The target is a YncE family protein from Pseudomonas yamanorum.

Target sequence: SRLYASYHVGNNVLSIDTVTLHEVSPRFIFNVTNRYFNDNLISRDGTRMYVSNTYGVIIFGNNGGLIKDLQTNPAFNLTKLALTPNTARLYSTSNASIVIIDTTTNDVAKILTNLSPTNLAINANTAIYRAFVTESTANSVRIIDTQTEEPIGSIPGFDRPTAIACNPNNNTLYVANNGTNTIAVVST

Starting binder sequence: MTIRIDEIMTPEQAAKRFGIEDDEEILSDPDLLKAEIVENLGVDNVDVSFTEDGDVIVRRETD

Computed backbone of the complex, before any changes:
């Protein structure tokens, strides 16, 4: 097993063997300054690594090779990442937007505005076409249809929701209410 | 489509969560607590119950 660790102010992502706790190959190296790395995501087949950062997303392939330094225009400080189950789209959070990246072209495909994203989750189940976005200041979870790539609704009544995760085996979400330190269990 | 949200919390967490005074009579009575939650959350379809250990279960539904 591999653990992938990045420095917040840094230029590489380390691969660590979870048994030995030593660094192993590959190291994902990107030598630039004035960027913060916010999140990383490995595709299910292991062929892609995505690293969100102050100006967009860096995309690596097998063996740590750089495929693209996608710097968005306008620049988006991209934070949380999630792939659709078919891996065709990479969803990312930024201030006020969800930025959707086409994983074949490695370019921005769509930008959803007028949101206040904190975190997002997409179920790995290929039969589920929903992305869920916590909006901490709005005390809600926004629902995005991943087929149309449009917001379709909102679940109210949370208390500064932050962390969110999907149960891969059913339609359940777990949402952390940071305001009260409780977990809401959402059956969709 | 109906979405069900279940949350389990202590009475103290419930007071904070729903903006309710730390009043033992309110926090120990499912009907009074339900009324406060409905008022503070602005949601209609809420059930309140308690676990054997005295924790509050709040179940709500949305369309």

Every structure and binding outcome here is a computed prediction, and none has been measured.

## Variant 1: R60K

Problem: Is the predicted effect of the binder edit R60K on affinity enhancing, neutral or detrimental?

Solution: Strongly detrimental in the prediction, so the starting design stays. R60, in the binder's third strand, hydrogen-bonds to the backbone of target P156 and G157. With lysine, the complex cannot be modelled reliably. Since the charge is unchanged, arginine's reach and broad hydrogen-bonding head are probably what matter.

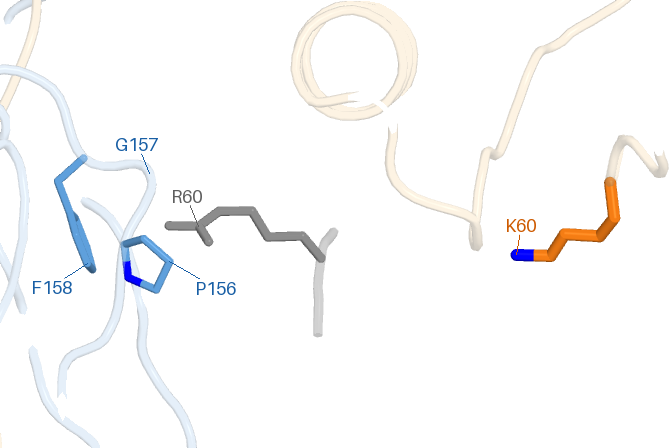
R60K laid onto the earlier design's pose near target P156, G157 and F158, with the old side chain gray, the new one orange and target residues blue. Here and below, any dashes link polar atoms that lie close in one sampled model; the discussion ignores those that don't recur across predictions.

## Variant 2: R4Y and R17N

Problem: What happens to predicted binding if we go with R4Y and R17N?

Solution: It is roughly unchanged, and neither edit is kept. Binder position 4, in the first strand, bonds to target S187 backbone to backbone, which tyrosine does too. In the first helix, R17 bonds to the backbone of target G157 and rests against F158, D159 and T180. The shorter N17 touches just T180, bonding to its backbone. New contacts, including a backbone bond from binder I8 to target I183, may compensate.

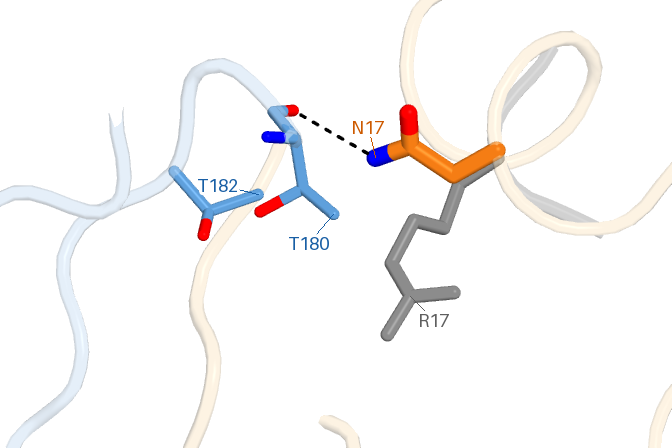
R17N near target T180 and T182, with the old binder laid onto the new pose.

## Variant 3: I3T, R4E and K16R

Problem: What's the verdict on I3T, R4E and K16R together?

Solution: Unfavourable, with weaker predicted binding and no dependable placement, so all are dropped. Binder I3 lies against target I155, a hydrophobic contact that threonine may suit less well. R4E reverses a charge beside target S187, and K16R alters a helix residue that reaches target G179 and T180. Their effects cannot be separated.

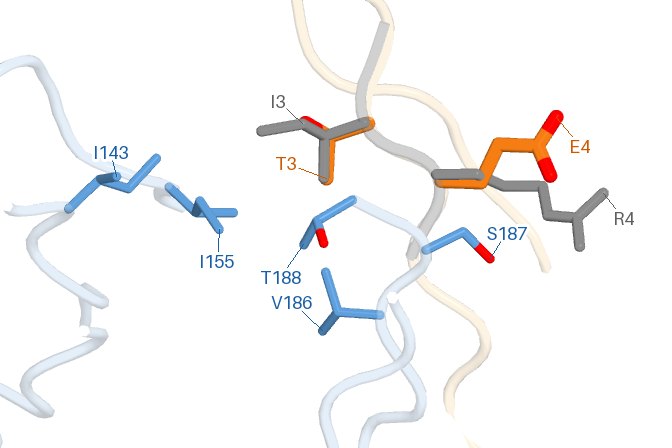
I3T and R4E near target I155, V186, S187 and T188.

## Variant 4: F50E

Problem: Would you classify F50E as enhancing, neutral or detrimental for predicted affinity?

Solution: Enhancing, by prediction, and this becomes the best design so far. Position 50, in the binder's second strand, makes no lasting target contact with either side chain. Elsewhere, binder I3 gains target T188 and binder R17 gains a hydrogen bond to target T180, while other helix contacts fade. The contacts offer no clear explanation.

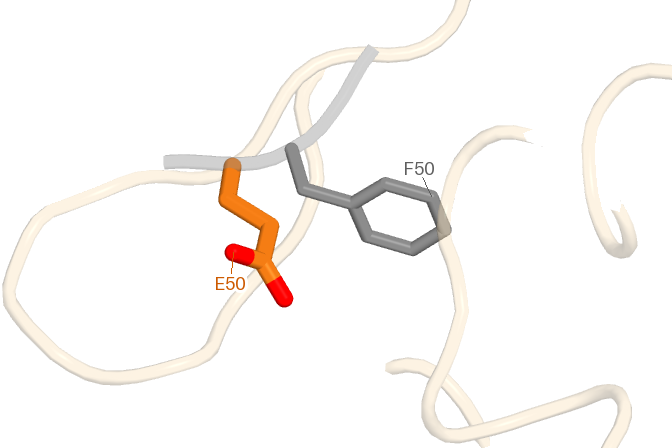
F50E, with no target residue close enough to be drawn.

## Variant 5: I3A and D29N

Problem: How does predicted binding respond to I3A and D29N?

Solution: It gets weaker, so only F50E carries forward. Binder A3 still touches target I155 but loses T188, and binder R17 loses its bond to target T180. Position 29, in a binder loop, has no stable target contact before or after. The losses may contribute, but neither edit is isolated.

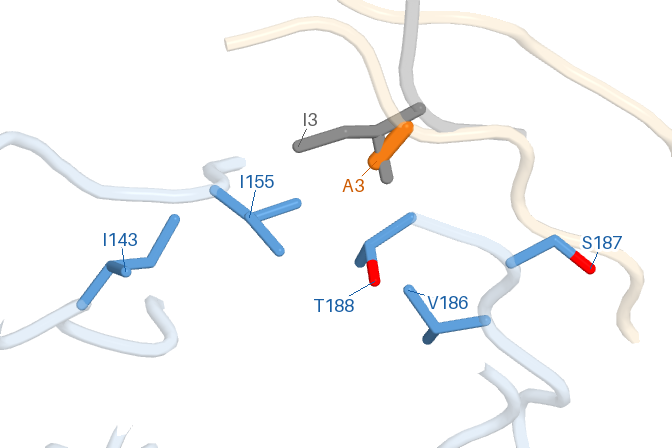
I3A near target I143, I155 and T188.

## Variant 6: I5V

Problem: What's the verdict on I5V?

Solution: Neutral: predicted binding is about the same, and the best design so far stands. In the binder's first strand, I5 sits against target V186, while V5 meets both V186 and F158. Valine is also branched and hydrophobic, which plausibly makes it an even trade.

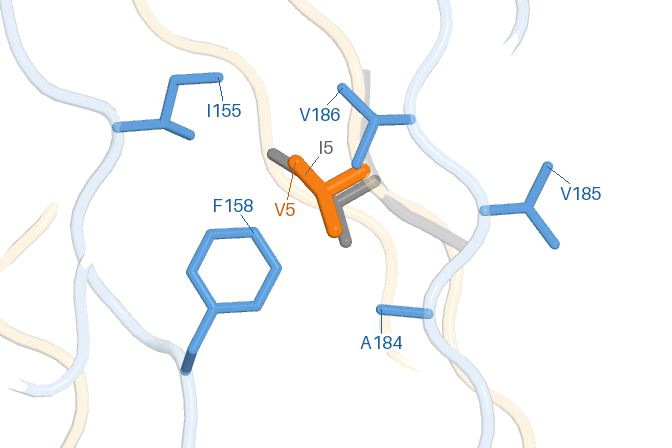
I5V near target F158 and V186.

## Variant 7: R17N and R60D

Problem: Are R17N and R60D together expected to enhance affinity, leave it alone or reduce it?

Solution: They are expected to reduce it sharply and are discarded. Both binder arginines bond to the backbone of target G157, and without them no trustworthy pose emerges. R17N was tolerated alongside R4Y, so suspicion falls on R60D: aspartate is short and cannot donate hydrogen bonds to backbone carbonyls.

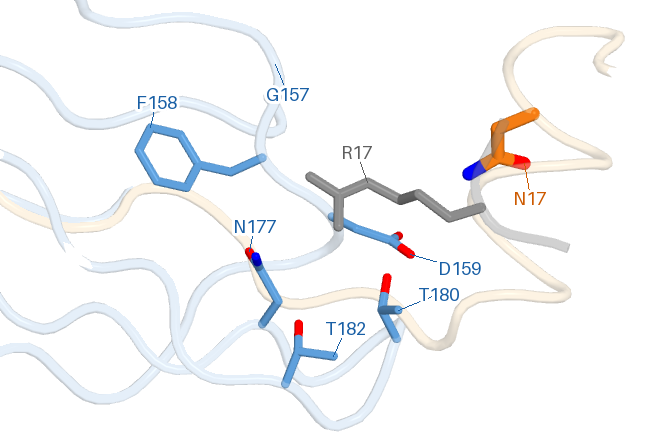
R17N laid onto the earlier design's pose near target G157, D159 and T180.

## Variant 8: E7I and R17H

Problem: What happens to predicted binding with E7I and R17H?

Solution: It gets much weaker, with no reliable pose, and both edits are dropped. Binder E7, in the first strand, hydrogen-bonds to target N177 and T182, which isoleucine's side chain cannot do. Histidine also lacks binder R17's reach across target G157, D159 and T180. Either change could be responsible.

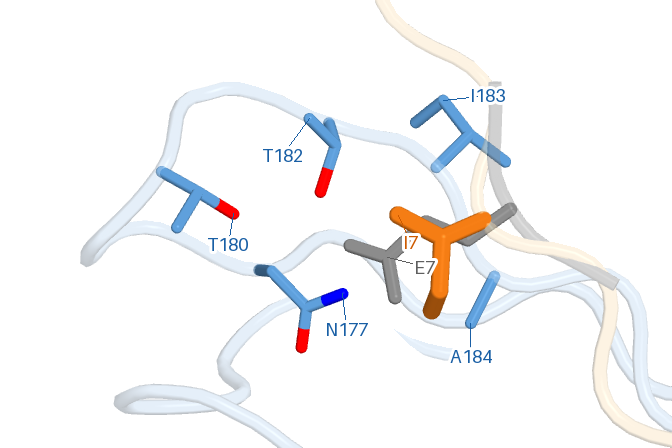
E7I near target N177, T182 and A184.

## Variant 9: M1Y and I3H

Problem: How do you judge M1Y and I3H?

Solution: Very unfavourable, with far weaker predicted binding, so neither stays. At the binder's tip, M1 only grazes target T188, and Y1 finds no lasting partner. Binder H3 touches target I155 and T188, just as I3 does. A polar ring may sit poorly against I155, but the contacts hardly explain so large a drop.

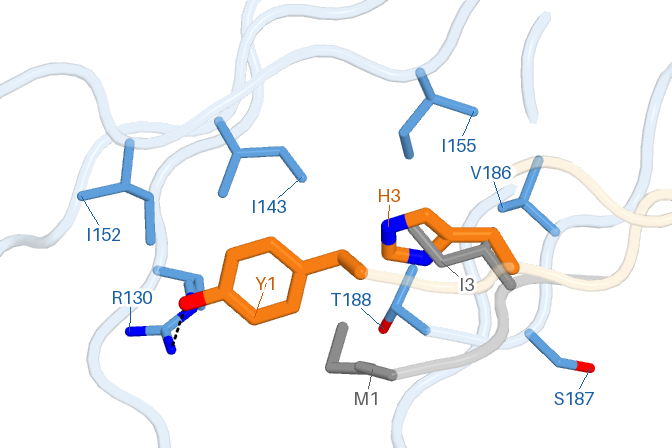
M1Y and I3H near target I143, I155 and T188.

## Variant 10: D6G, E7R and R17Q

Problem: How would you classify the predicted effect of D6G, E7R and R17Q on affinity?

Solution: Strongly detrimental in the model, which cannot place the binder with confidence, so none is kept. Binder D6 pairs its backbone with target V185, and flexible glycine may loosen that strand. E7R puts a long, positive side chain where an acid bonds to target N177 and T182. R17Q shortens the residue reaching target G157. Any of these could contribute.

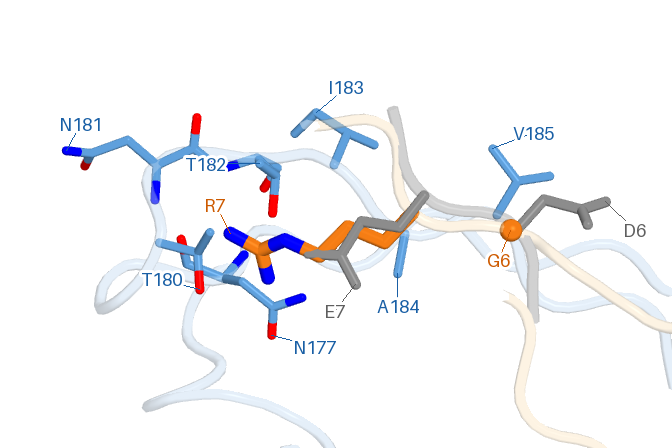
D6G and E7R laid onto the earlier design's pose near target N177, T182 and V185.

## Variant 11: I3A

Problem: What happens to predicted binding if we make I3A alone?

Solution: It weakens, and the edit is set aside. Binder A3 again keeps target I155 and loses T188. Binder E7 also loses target A184, and binder R17 its bond to target T180, though other helix contacts appear. In this background, then, I3A is costly without D29N, perhaps through those shifts.

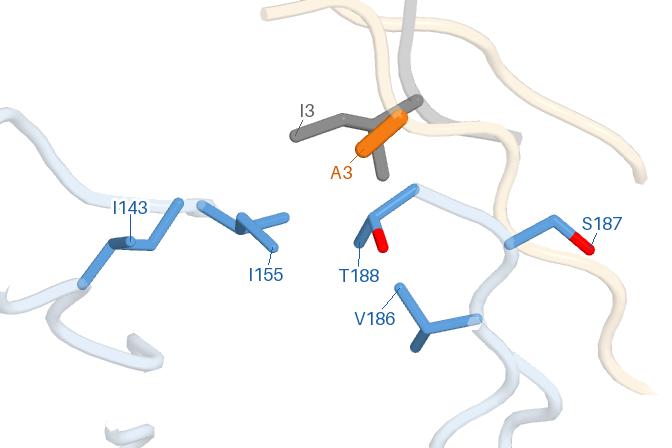
I3A near target I155, V186 and T188.

## Variant 12: Q13R and D63E

Problem: What's the verdict on Q13R and D63E?

Solution: Highly unfavourable, with much weaker predicted binding, and both are dropped. In the binder's first helix, Q13 bonds to the backbone of target T180. R13 bonds to target N181 instead and lies against T182, while binder E7 loses its hold on T182. Binder position 63 stays free of lasting contacts. The larger arginine may displace E7, though Q13R is not tested alone.

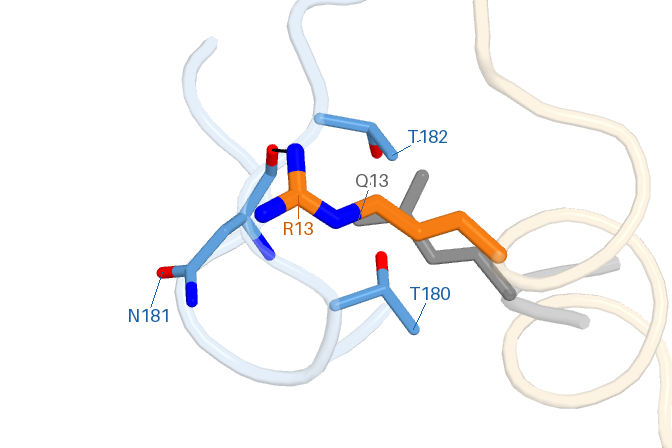
Q13R near target T180, N181 and T182.

## Variant 13: D6L and R17K

Problem: Is the pair D6L and R17K predicted to be enhancing, neutral or detrimental?

Solution: Severely detrimental to predicted affinity, with no credible pose, so neither is kept. Leucine could in principle preserve binder D6's backbone bond to target V185, but it removes a charge. Lysine keeps binder R17's charge but offers less hydrogen bonding around target G157 and T180. The cause remains unresolved.

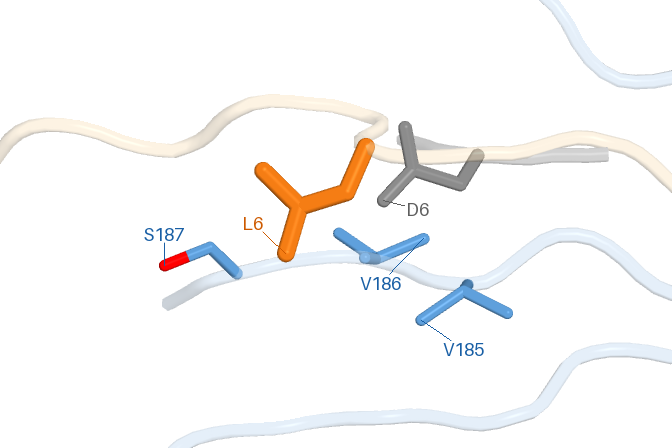
D6L near target V185, V186 and S187.

## Variant 14: I5V, I57F and T62V

Problem: Where does predicted binding go with I5V, I57F and T62V?

Solution: It improves, and all three join F50E in the best design so far. Binder V5 again meets target F158 and V186. In the binder's third strand, T62 only brushes target I155 and P156, whereas V62 settles against P156, and position 57 makes no stable target contact. I5V alone was neutral, so a nonpolar valine against proline is a plausible source of the gain, though I57F may contribute.

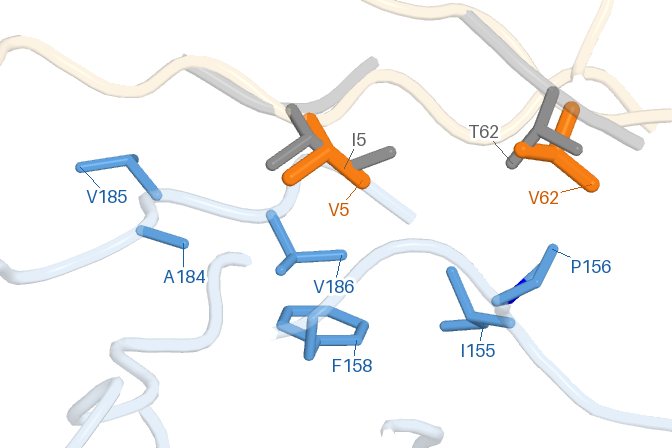
I5V and T62V near target P156, F158 and V186.

## Variant 15: V5F

Problem: What's the verdict on V5F?

Solution: Very unfavourable: predicted binding falls steeply, no convincing pose remains, and valine stays. Binder V5 fits against target F158 and V186. Since isoleucine and valine both serve here, phenylalanine's ring is probably too bulky for the space.

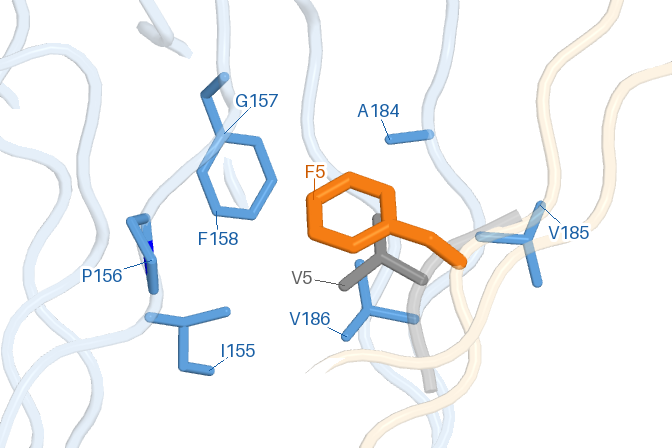
V5F near target I155, F158 and V186.

## Variant 16: I3A and N40T

Problem: Are I3A and N40T together enhancing, neutral or detrimental for predicted affinity?

Solution: Enhancing, by prediction, and both are kept. Binder A3 holds target I155 and loses T188, while binder M1 gains target I143. Position 40, in the binder's third helix, makes no lasting target contact either way. The same shifts at positions 1 and 3 accompanied a decline in variant 5, so they do not explain the gain. N40T or the changed background may account for it.

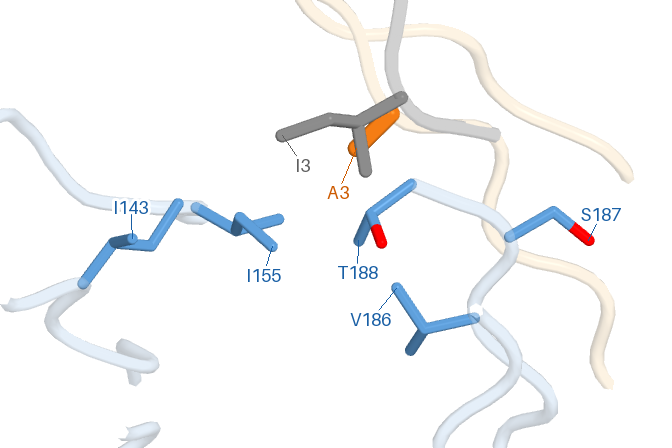
I3A near target I143, I155 and T188.

## What this target wants

Variant 16 is the best design overall. It carries I3A, I5V, N40T, F50E, I57F and T62V, and is predicted to bind far better than the start, through a confidently modelled interface.

Final binder sequence: MTARVDEIMTPEQAAKRFGIEDDEEILSDPDLLKAEIVETLGVDNVDVSETEDGDVFVRREVD

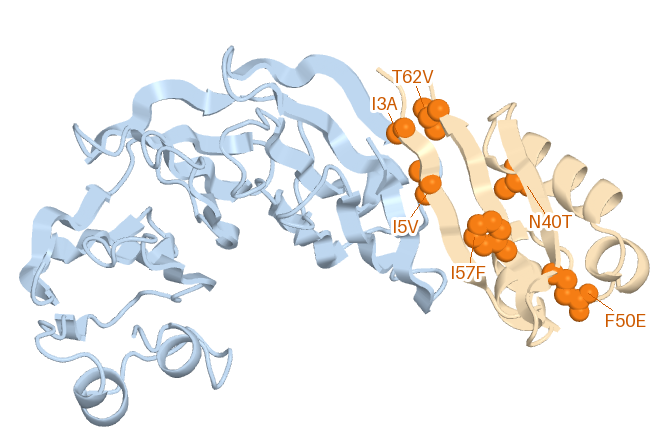
The final complex, with the target pale blue, the binder pale orange and side chains that differ from the start as orange spheres.

The predictions favor a binder strand that pairs through the backbone of positions 4 and 6 with target S187 and V185. Along it, they favor valine or isoleucine at position 5, against target V186, and glutamate at position 7, bonding to target N177 and T182. Position 3 suits a nonpolar side chain against target I155, with alanine helping or hurting according to the edits around it.

Around the target's loops, the predictions favor arginine at binder position 60 for the backbone of P156 and G157, and glutamine at position 13 for that of T180 and N181. Binder R17 spans target G157 to T180, although asparagine is tolerated there in one combination. Valine at binder position 62 appears to suit target P156. Binder E50, F57 and T40 accompany predicted gains without lasting target contacts.

The clearest things to avoid, by prediction, are replacing binder R60, even with lysine, and putting a bulky ring at position 5. Replacing binder D6, E7 or Q13, or putting a polar residue at position 3, also looks risky, though that evidence comes only from combined edits.